Designing a nanobody against a DUF6894 domain-containing protein

The target is a DUF6894 domain-containing protein from the Rhizobium/Agrobacterium group.

Target sequence: MAIYFFHLRDGETFEEDTVGVELEDVDSARTEAIVAAREMLAEQITLGAPIGNPIFEVCEGDHVVIFKLVFRDILHS

Starting nanobody, numbered sequentially rather than by an antibody scheme: QVQLVESGGGLVQAEGSLRLSCLVSGDISSLGRMGWYRQAPGKQREFVARISGDGSTLYADSVRGRFTISKDNSKKTLYLQMGSLQPEDTAVYYCRLGIASHYWGQGTQVTVSS

The predicted pose of the binder on its target:
């Protein structure tokens, strides 16, 4: 179990995850990032809002990014 | 642990106004991305409005121009000012906090009579 932070970067915009979530391991964090990205993309599409080029920068506990997830890559899996 | 509690709902006549509040309690230093969603009976929960960490906002087309989302970081409170209310705005309104994983409040009922 560890706390993971899912920071959102979209071009020059950076949105810090101030809440975090406790997950079992990094594989769980990767799954959560994928699920969340799909949900967020679906919401933007439904609203007719710009999708942009968002990326999750996922950190475990401290400030070190352990992996990134590019939202657009999920659309072509 | 973080908890969200909505308030300010109630019964109002068409064209009326209401202001919803969502108090965030628990171990966080500042509010981040927050939003309002609503669910009418027999329907899926739908997006109403979102405010990002930098203060930028997004509204559903059905509420744009009538609803205003705002937050007060010092009071850890999210607001939704609802004006020109119509019967189709009747729903349970939910507060949401978070980007990837998120917390939800238990909801507050808004009923708009004709």
């Amino acid at each position: 179990m560890a706390i993971y932070f899912f920071h959102l970067r979209d071009g020059e915009t950076f949105e810090e995850d101030t809440v975090g979530v406790e997950l079992e391991d990094v594989d769980s964090a990767r799954t959560e990032a994928i699920v969340a990205a799909r949900e967020m993309l679906a919401e933007q599409i439904t609203l007719g809002a710009p999708i942009g080029n968002p990326i999750f920068e996922v950190c475990e506990g401290d400030h070190v990014v352990i992996f990134k997830l590019v939202f657009r890559d999920i659309l072509h899996s | 642990q973080v908890q969200l509690v909505e308030s300010g709902g109630g019964l109002v006549q068409a064209e009326g106004s209401l202001r919803l509040s969502c108090l965030v309690s628990g171990d966080i230093s500042s509010l981040g991305r927050m939003g309002w969603y609503r669910q009418a009976p027999g329907k899926q929960r739908e997006f109403v409005a979102r405010i990002s960490g930098d203060g930028s906002t997004l509204y559903a087309d059905s509420v744009r121009g009538r609803f205003t989302i705002s937050k007060d970081n010092s009071k850890k409170t999210l607001y939704l000012q609802m004006g020109s209310l119509q019967p189709e705005d009747t729903a349970v309104y939910y507060c949401r906090l978070g980007i990837a994983s998120h917390y939800w409040g238990q909801g507050t009922q808004v009923t708009v009579s004709s």

Every structure and outcome here is a computed prediction, and none comes from an experiment.

The first design makes four swaps in the binder: I28P in CDR1, L58A in CDR2, and A100D and S101I in CDR3. Beforehand, L58 rests against target L47 and A100 against target F6 and F56, while I28 and S101 have no lasting contacts. If these swaps are made, binding is predicted to be poorer, so the starting nanobody remains the incumbent, the best design so far. P28 only grazes target V19, A58 target L47, and I101 the target's surface around A36. D100 puts a negative charge near target D17, at a position that had aromatic partners. That mismatch is a plausible cost, though the swaps cannot be judged separately.

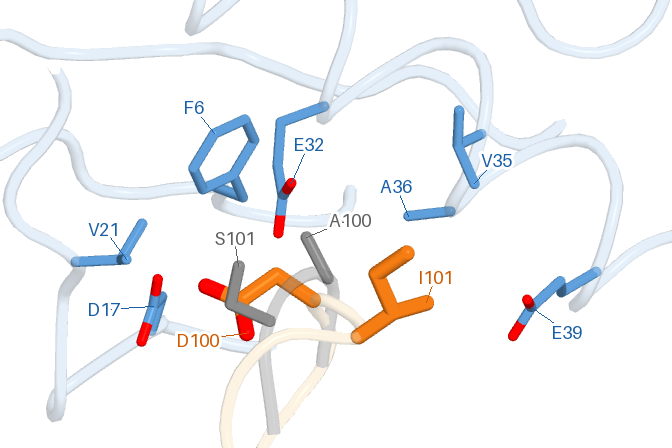
Binder swaps A100D and S101I near target F6, D17, A36 and E39, with old side chains gray, new ones orange and target residues blue. Here and below, any dashes link polar atoms that lie close in one sampled model; the text follows the consensus of the predictions, so the two can differ.

The next design combines S29P in CDR1, S52T and G53L in CDR2, and H102Q in CDR3. S52 brushes target E15, the backbone of G53 hydrogen-bonds to it, and S29 and H102 have no regular partners. Against the incumbent, the predicted advantage in binding goes to the variant, and all four swaps carry forward. L53 keeps the backbone bond and lies against target E15, E16 and T18, while T52 settles against E15. P29 skims target T18, and Q102 hydrogen-bonds to target E39. Together, the added contacts may outweigh the loss of a salt bridge between binder R50 and target E43.

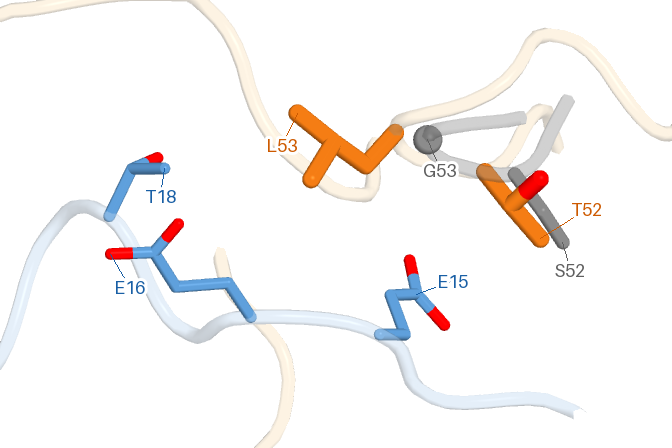
Binder swaps G53L and S52T with target E15, E16 and T18.

G32R replaces a CDR1 glycine that lightly contacts target T18. Predicted binding under this swap is severely impaired, and the incumbent stays. The variant cannot be placed reliably on the target, so there are no new contacts to read. Arginine may be too bulky here, or the loop may need a backbone shape that glycine adopts more easily.

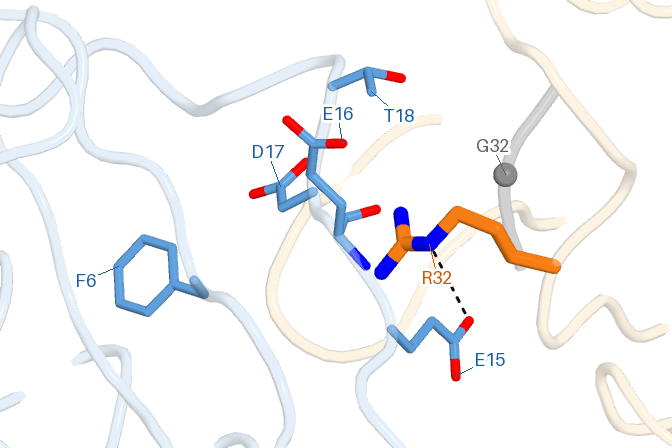
Binder swap G32R with target F6, E15, D17 and T18.

T52I changes the CDR2 threonine that sits against target E15. With this swap on the binder, computed binding is about level with the incumbent, which keeps T52. Isoleucine, also branched near the backbone, still meets E15, but binder L53 loses its backbone bond and its packing against target E15 and E16. The contacts do not explain why these losses cost so little.

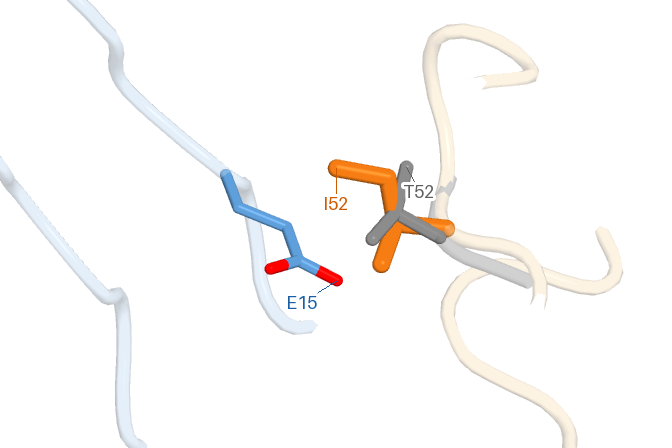
Binder swap T52I beside target E15.

Another design joins I28P in CDR1, L53I and L58V in CDR2, and Y103S in CDR3. I28 grazes target V19 and Y103 leans on it, L53 spans target E15, E16 and T18, and L58 meets target L47. What these swaps produce is weaker predicted binding, and none is kept. P28 loses contact and S103 hardly reaches V19. I53 holds only target E15, V58 still meets L47, and binder R50 gains bonds to target E43 and Q44. Uncovering the target's hydrophobic V19 could account for the decline, but no swap is isolated here.

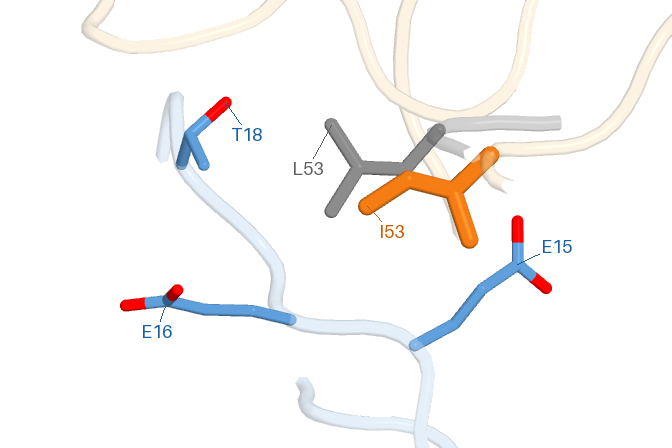
Binder swap L53I with target E15, E16 and T18.

P29L, L53F, A100V and Y103G also span all three CDRs. In the incumbent, P29 skims target T18, L53 covers target E15, E16 and T18, A100 meets target F6, and Y103 meets target V19. As long as this set is included, the binder is expected to underperform the incumbent, so it is dropped. V100 reaches target F6, V21 and F56, and F53 lies against target T13 and E15. However, L29 and G103 have no stable contacts, and the backbone hydrogen bonds from binder positions 30 and 53 disappear. These losses along the target's loop may outweigh the extra hydrophobic contact.

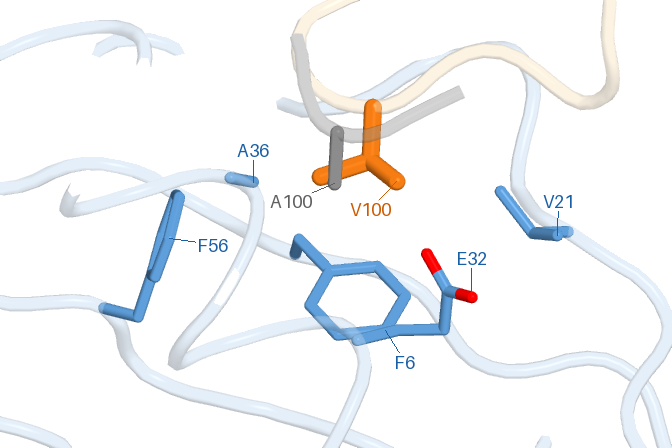
Binder swap A100V with target F6, V21 and F56.

R33Y replaces the CDR1 arginine that lies along target E15 and forms a salt bridge with it. If this swap is made, binding is predicted to be far poorer, and R33 stays. The tyrosine contacts target M40 instead, while binder I99 loses M40 and binder T52 and L53 lose their packing against E15. Binder D54 now sits close to that glutamate. The likely problem is that E15 has exchanged a positive partner for a negative neighbor.

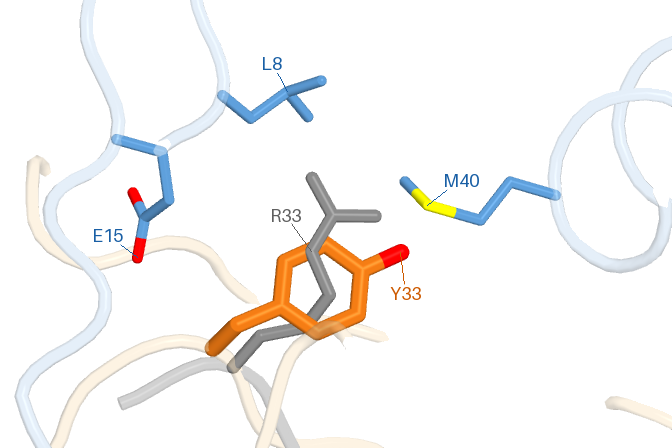
Binder swap R33Y with target L8, E15 and M40.

L53F alone changes the CDR2 leucine that covers target E15, E16 and T18. The predicted comparison with the incumbent is roughly a tie, so leucine remains. Phenylalanine keeps the backbone bond to E15 and lies against target T13, F14 and E15. Binder R50 gains a hydrogen bond to target Q44, while binder T52 loses its packing. One set of contacts appears to substitute for another.

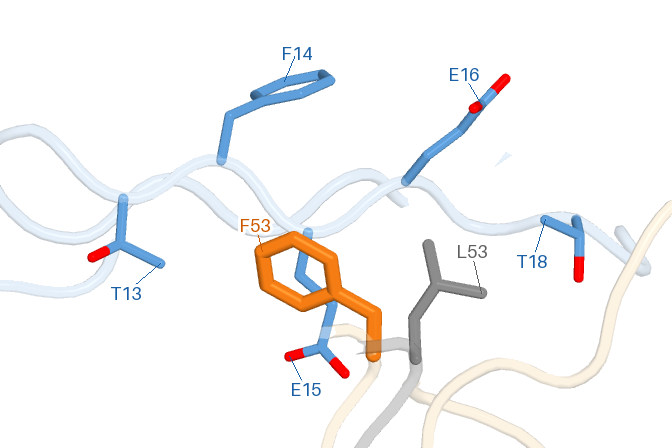
Binder swap L53F with target T13, F14, E15, E16 and T18.

R33H changes the CDR1 arginine paired with target E15. Modelled binding under this swap is greatly impaired, and the incumbent stands. Histidine still touches E15 and hydrogen-bonds to it, but the salt bridge is gone, as is the bond from binder Q102 to target E39. Histidine is shorter and mostly uncharged at neutral pH, which suggests that simply contacting E15 cannot replace arginine's charge and reach.

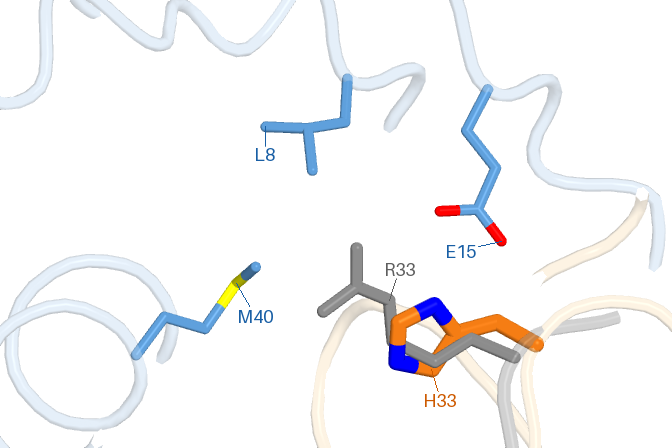
Binder swap R33H with target L8, E15 and M40.

The next design carries L31R and R33I in CDR1, L58D in CDR2, and L97Q in CDR3. L31 brushes target T18, R33 pairs with target E15, and L58 and L97 rest against target L47 and V19, respectively. With these swaps on the binder, predicted binding is sharply down, and none carries forward. No dependable bound arrangement emerges. Losing R33 is a reasonable suspect given the single swaps there, although putting polar groups opposite hydrophobic residues could also contribute.

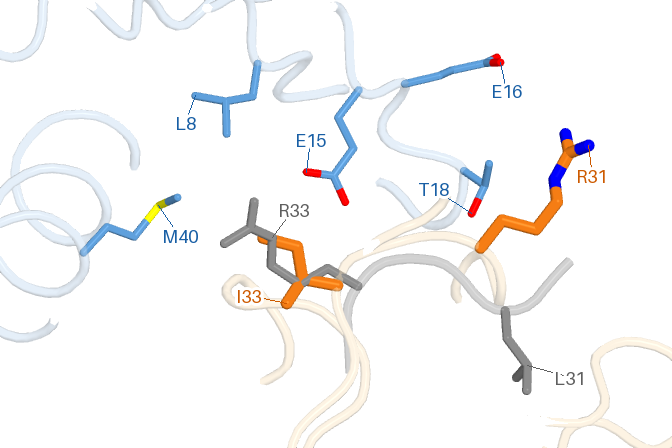
Binder swaps R33I and L31R, with the variant laid onto the earlier design's pose, near target L8, E15, T18 and M40.

L97F alters the CDR3 leucine that touches target V19. What it produces is essentially unaltered binding in the prediction, and L97 is retained. The ring still meets V19, and binder V2 joins it there, but binder S30 and L53 lose their contacts with target T18. The gain and losses may roughly cancel.

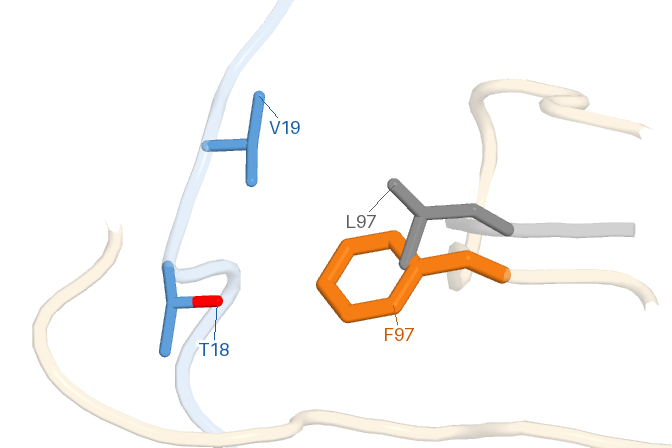
Binder swap L97F with target T18 and V19.

S101G removes a CDR3 side chain at a position that, in the incumbent, hydrogen-bonds to the backbone of target G20. As long as this swap is included, the binder is expected to outbind the incumbent, and the variant takes its place. G101 has no persistent contact, but binder Y103 now bonds to the G20 backbone. Binder I99 loses target M40, and Q102 loses its bond to target E39. Glycine's flexibility may let CDR3 settle more comfortably, though the contacts alone do not explain the gain.

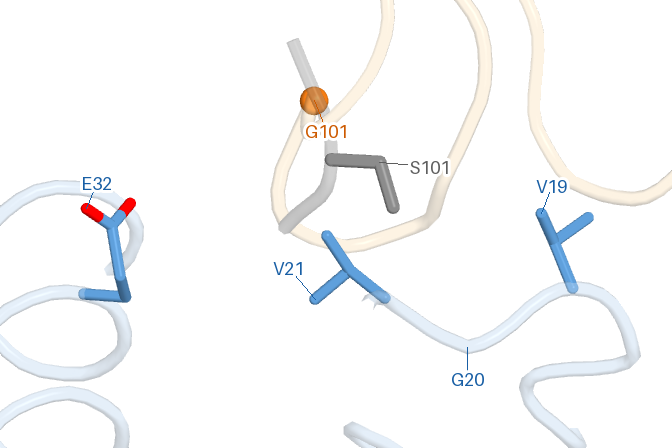
Binder swap S101G with target V19, G20, V21 and E32.

I99V shortens the CDR3 residue nestled among target L8, E15, D17 and F56. If this swap is made, predicted binding is poorer, so I99 stays. Valine keeps target D17 and F56 and picks up F6, but gives up L8 and E15. Binder Y103 also loses its bond to target G20. Isoleucine's extra carbon probably helps fill this site and position the loop.

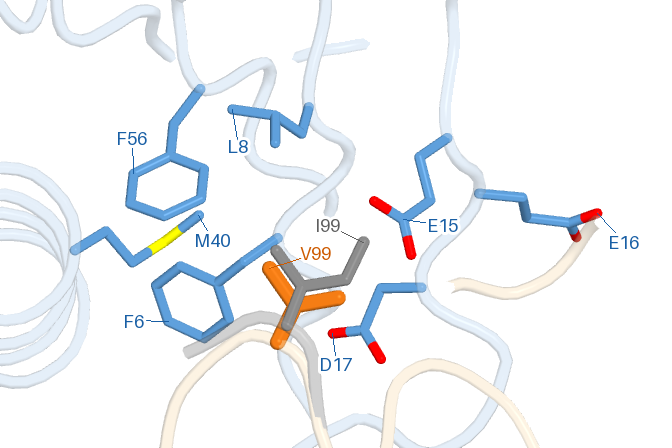
Binder swap I99V with target F6, L8, E15, D17 and F56.

Another design combines R33K in CDR1, R50N and Y59I in CDR2, and L97F in CDR3. R33 pairs with target E15, R50 currently has no stable partner, Y59 grazes target L47, and L97 meets target V19. The predicted advantage goes to the incumbent by a wide margin, and it stays. K33 only brushes target E15 and M40, with no salt bridge, and binder S30 and L53 lose their backbone bonds. N50 and I59 make glancing contacts, while F97 still meets V19. Although the swaps are confounded, the result suggests that lysine's charge may not suffice without arginine's length and broad hydrogen-bonding tip.

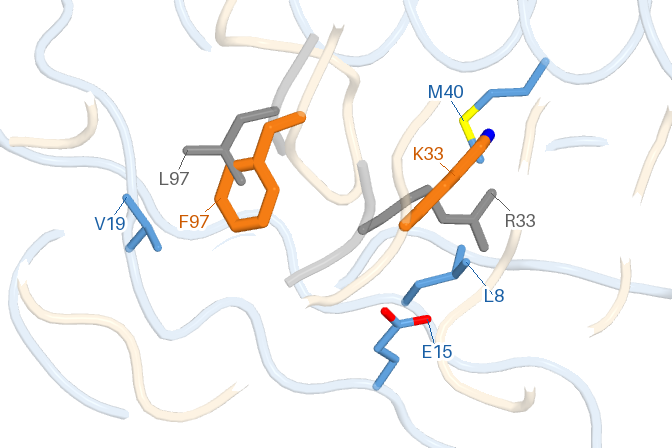
Binder swaps R33K and L97F with target L8, E15, V19 and M40.

L58T puts a smaller, polar residue in place of the CDR2 leucine that rests against target L47. Computed binding under this swap is improved, and the variant becomes the incumbent. Threonine scarcely reaches L47, but binder R50 gains a salt bridge to target E43 and a hydrogen bond to target Q44. Threonine may give R50 more room or a more polar setting beside the target's helix. Alanine, valine and aspartate at position 58 came only with other swaps, so they do not test this idea cleanly.

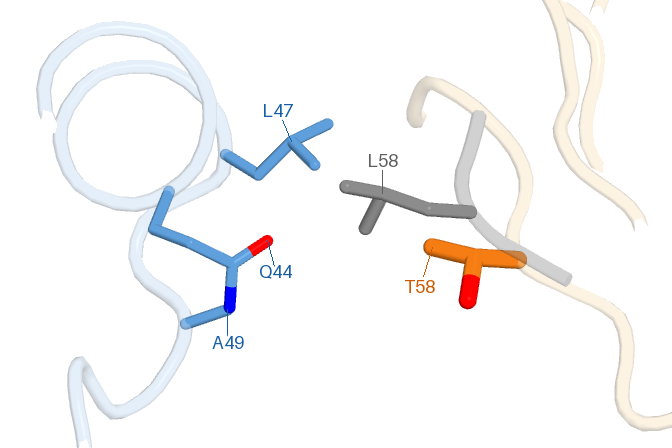
Binder swap L58T with target Q44, L47 and A49.

L53I alone changes the CDR2 leucine that now lies against target E15 and E16. With this swap on the binder, predicted binding is about flat, and the incumbent is kept. Isoleucine loses E16 but preserves both the packing and the backbone bond at E15, suggesting that the E16 contact adds little.

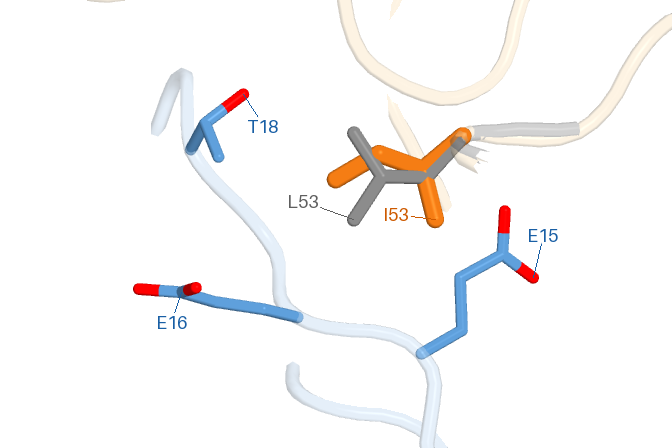
Binder swap L53I beside target E15, E16 and T18.

The best design overall carries S29P, S52T, G53L, L58T, S101G and H102Q. It is predicted to bind far better than the starting nanobody, and its interface is modelled with confidence.

Final sequence: QVQLVESGGGLVQAEGSLRLSCLVSGDIPSLGRMGWYRQAPGKQREFVARITLDGSTTYADSVRGRFTISKDNSKKTLYLQMGSLQPEDTAVYYCRLGIAGQYWGQGTQVTVSS

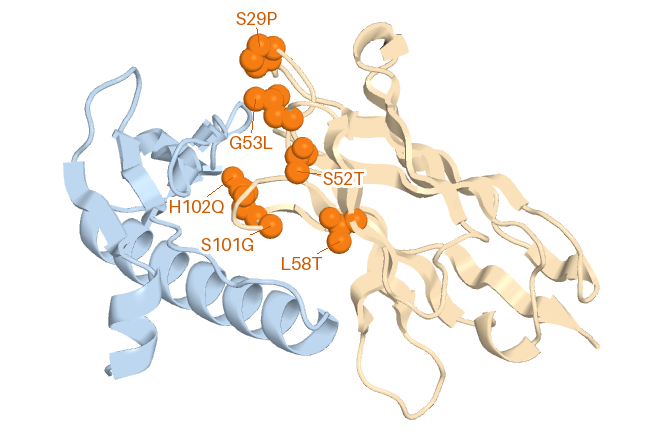
The whole final complex, with the target pale blue, the binder pale orange and the side chains that differ from the start as orange spheres.

Above all, the predictions favor arginine at binder position 33, paired with target E15. Every design that replaces it fares far worse. Nearby they favor glycine over arginine at 32, and the best design has backbone hydrogen bonds from S30 to target T18 and from L53 to target E15. Leucine, isoleucine and phenylalanine serve about equally at binder position 53, as do threonine and isoleucine at 52.

In CDR3, the predictions favor isoleucine over valine at 99, reaching toward target L8, and glycine over serine at 101. Either leucine or phenylalanine at 97 can cover target V19. Keeping A100 against target F6 and Y103 against target V19 and G20 also looks useful, although that evidence comes from combined swaps.

Along the target's helix, binder framework residues Y37 and F47 meet target E43, and F47 also meets target L47. Here the predictions favor threonine over leucine at binder position 58, with R50 bonding to target E43 and Q44. The changes to avoid are replacing R33, putting arginine at 32 and shortening I99, and, less certainly, removing the ring at 103 or placing a negative charge at 100 near target D17.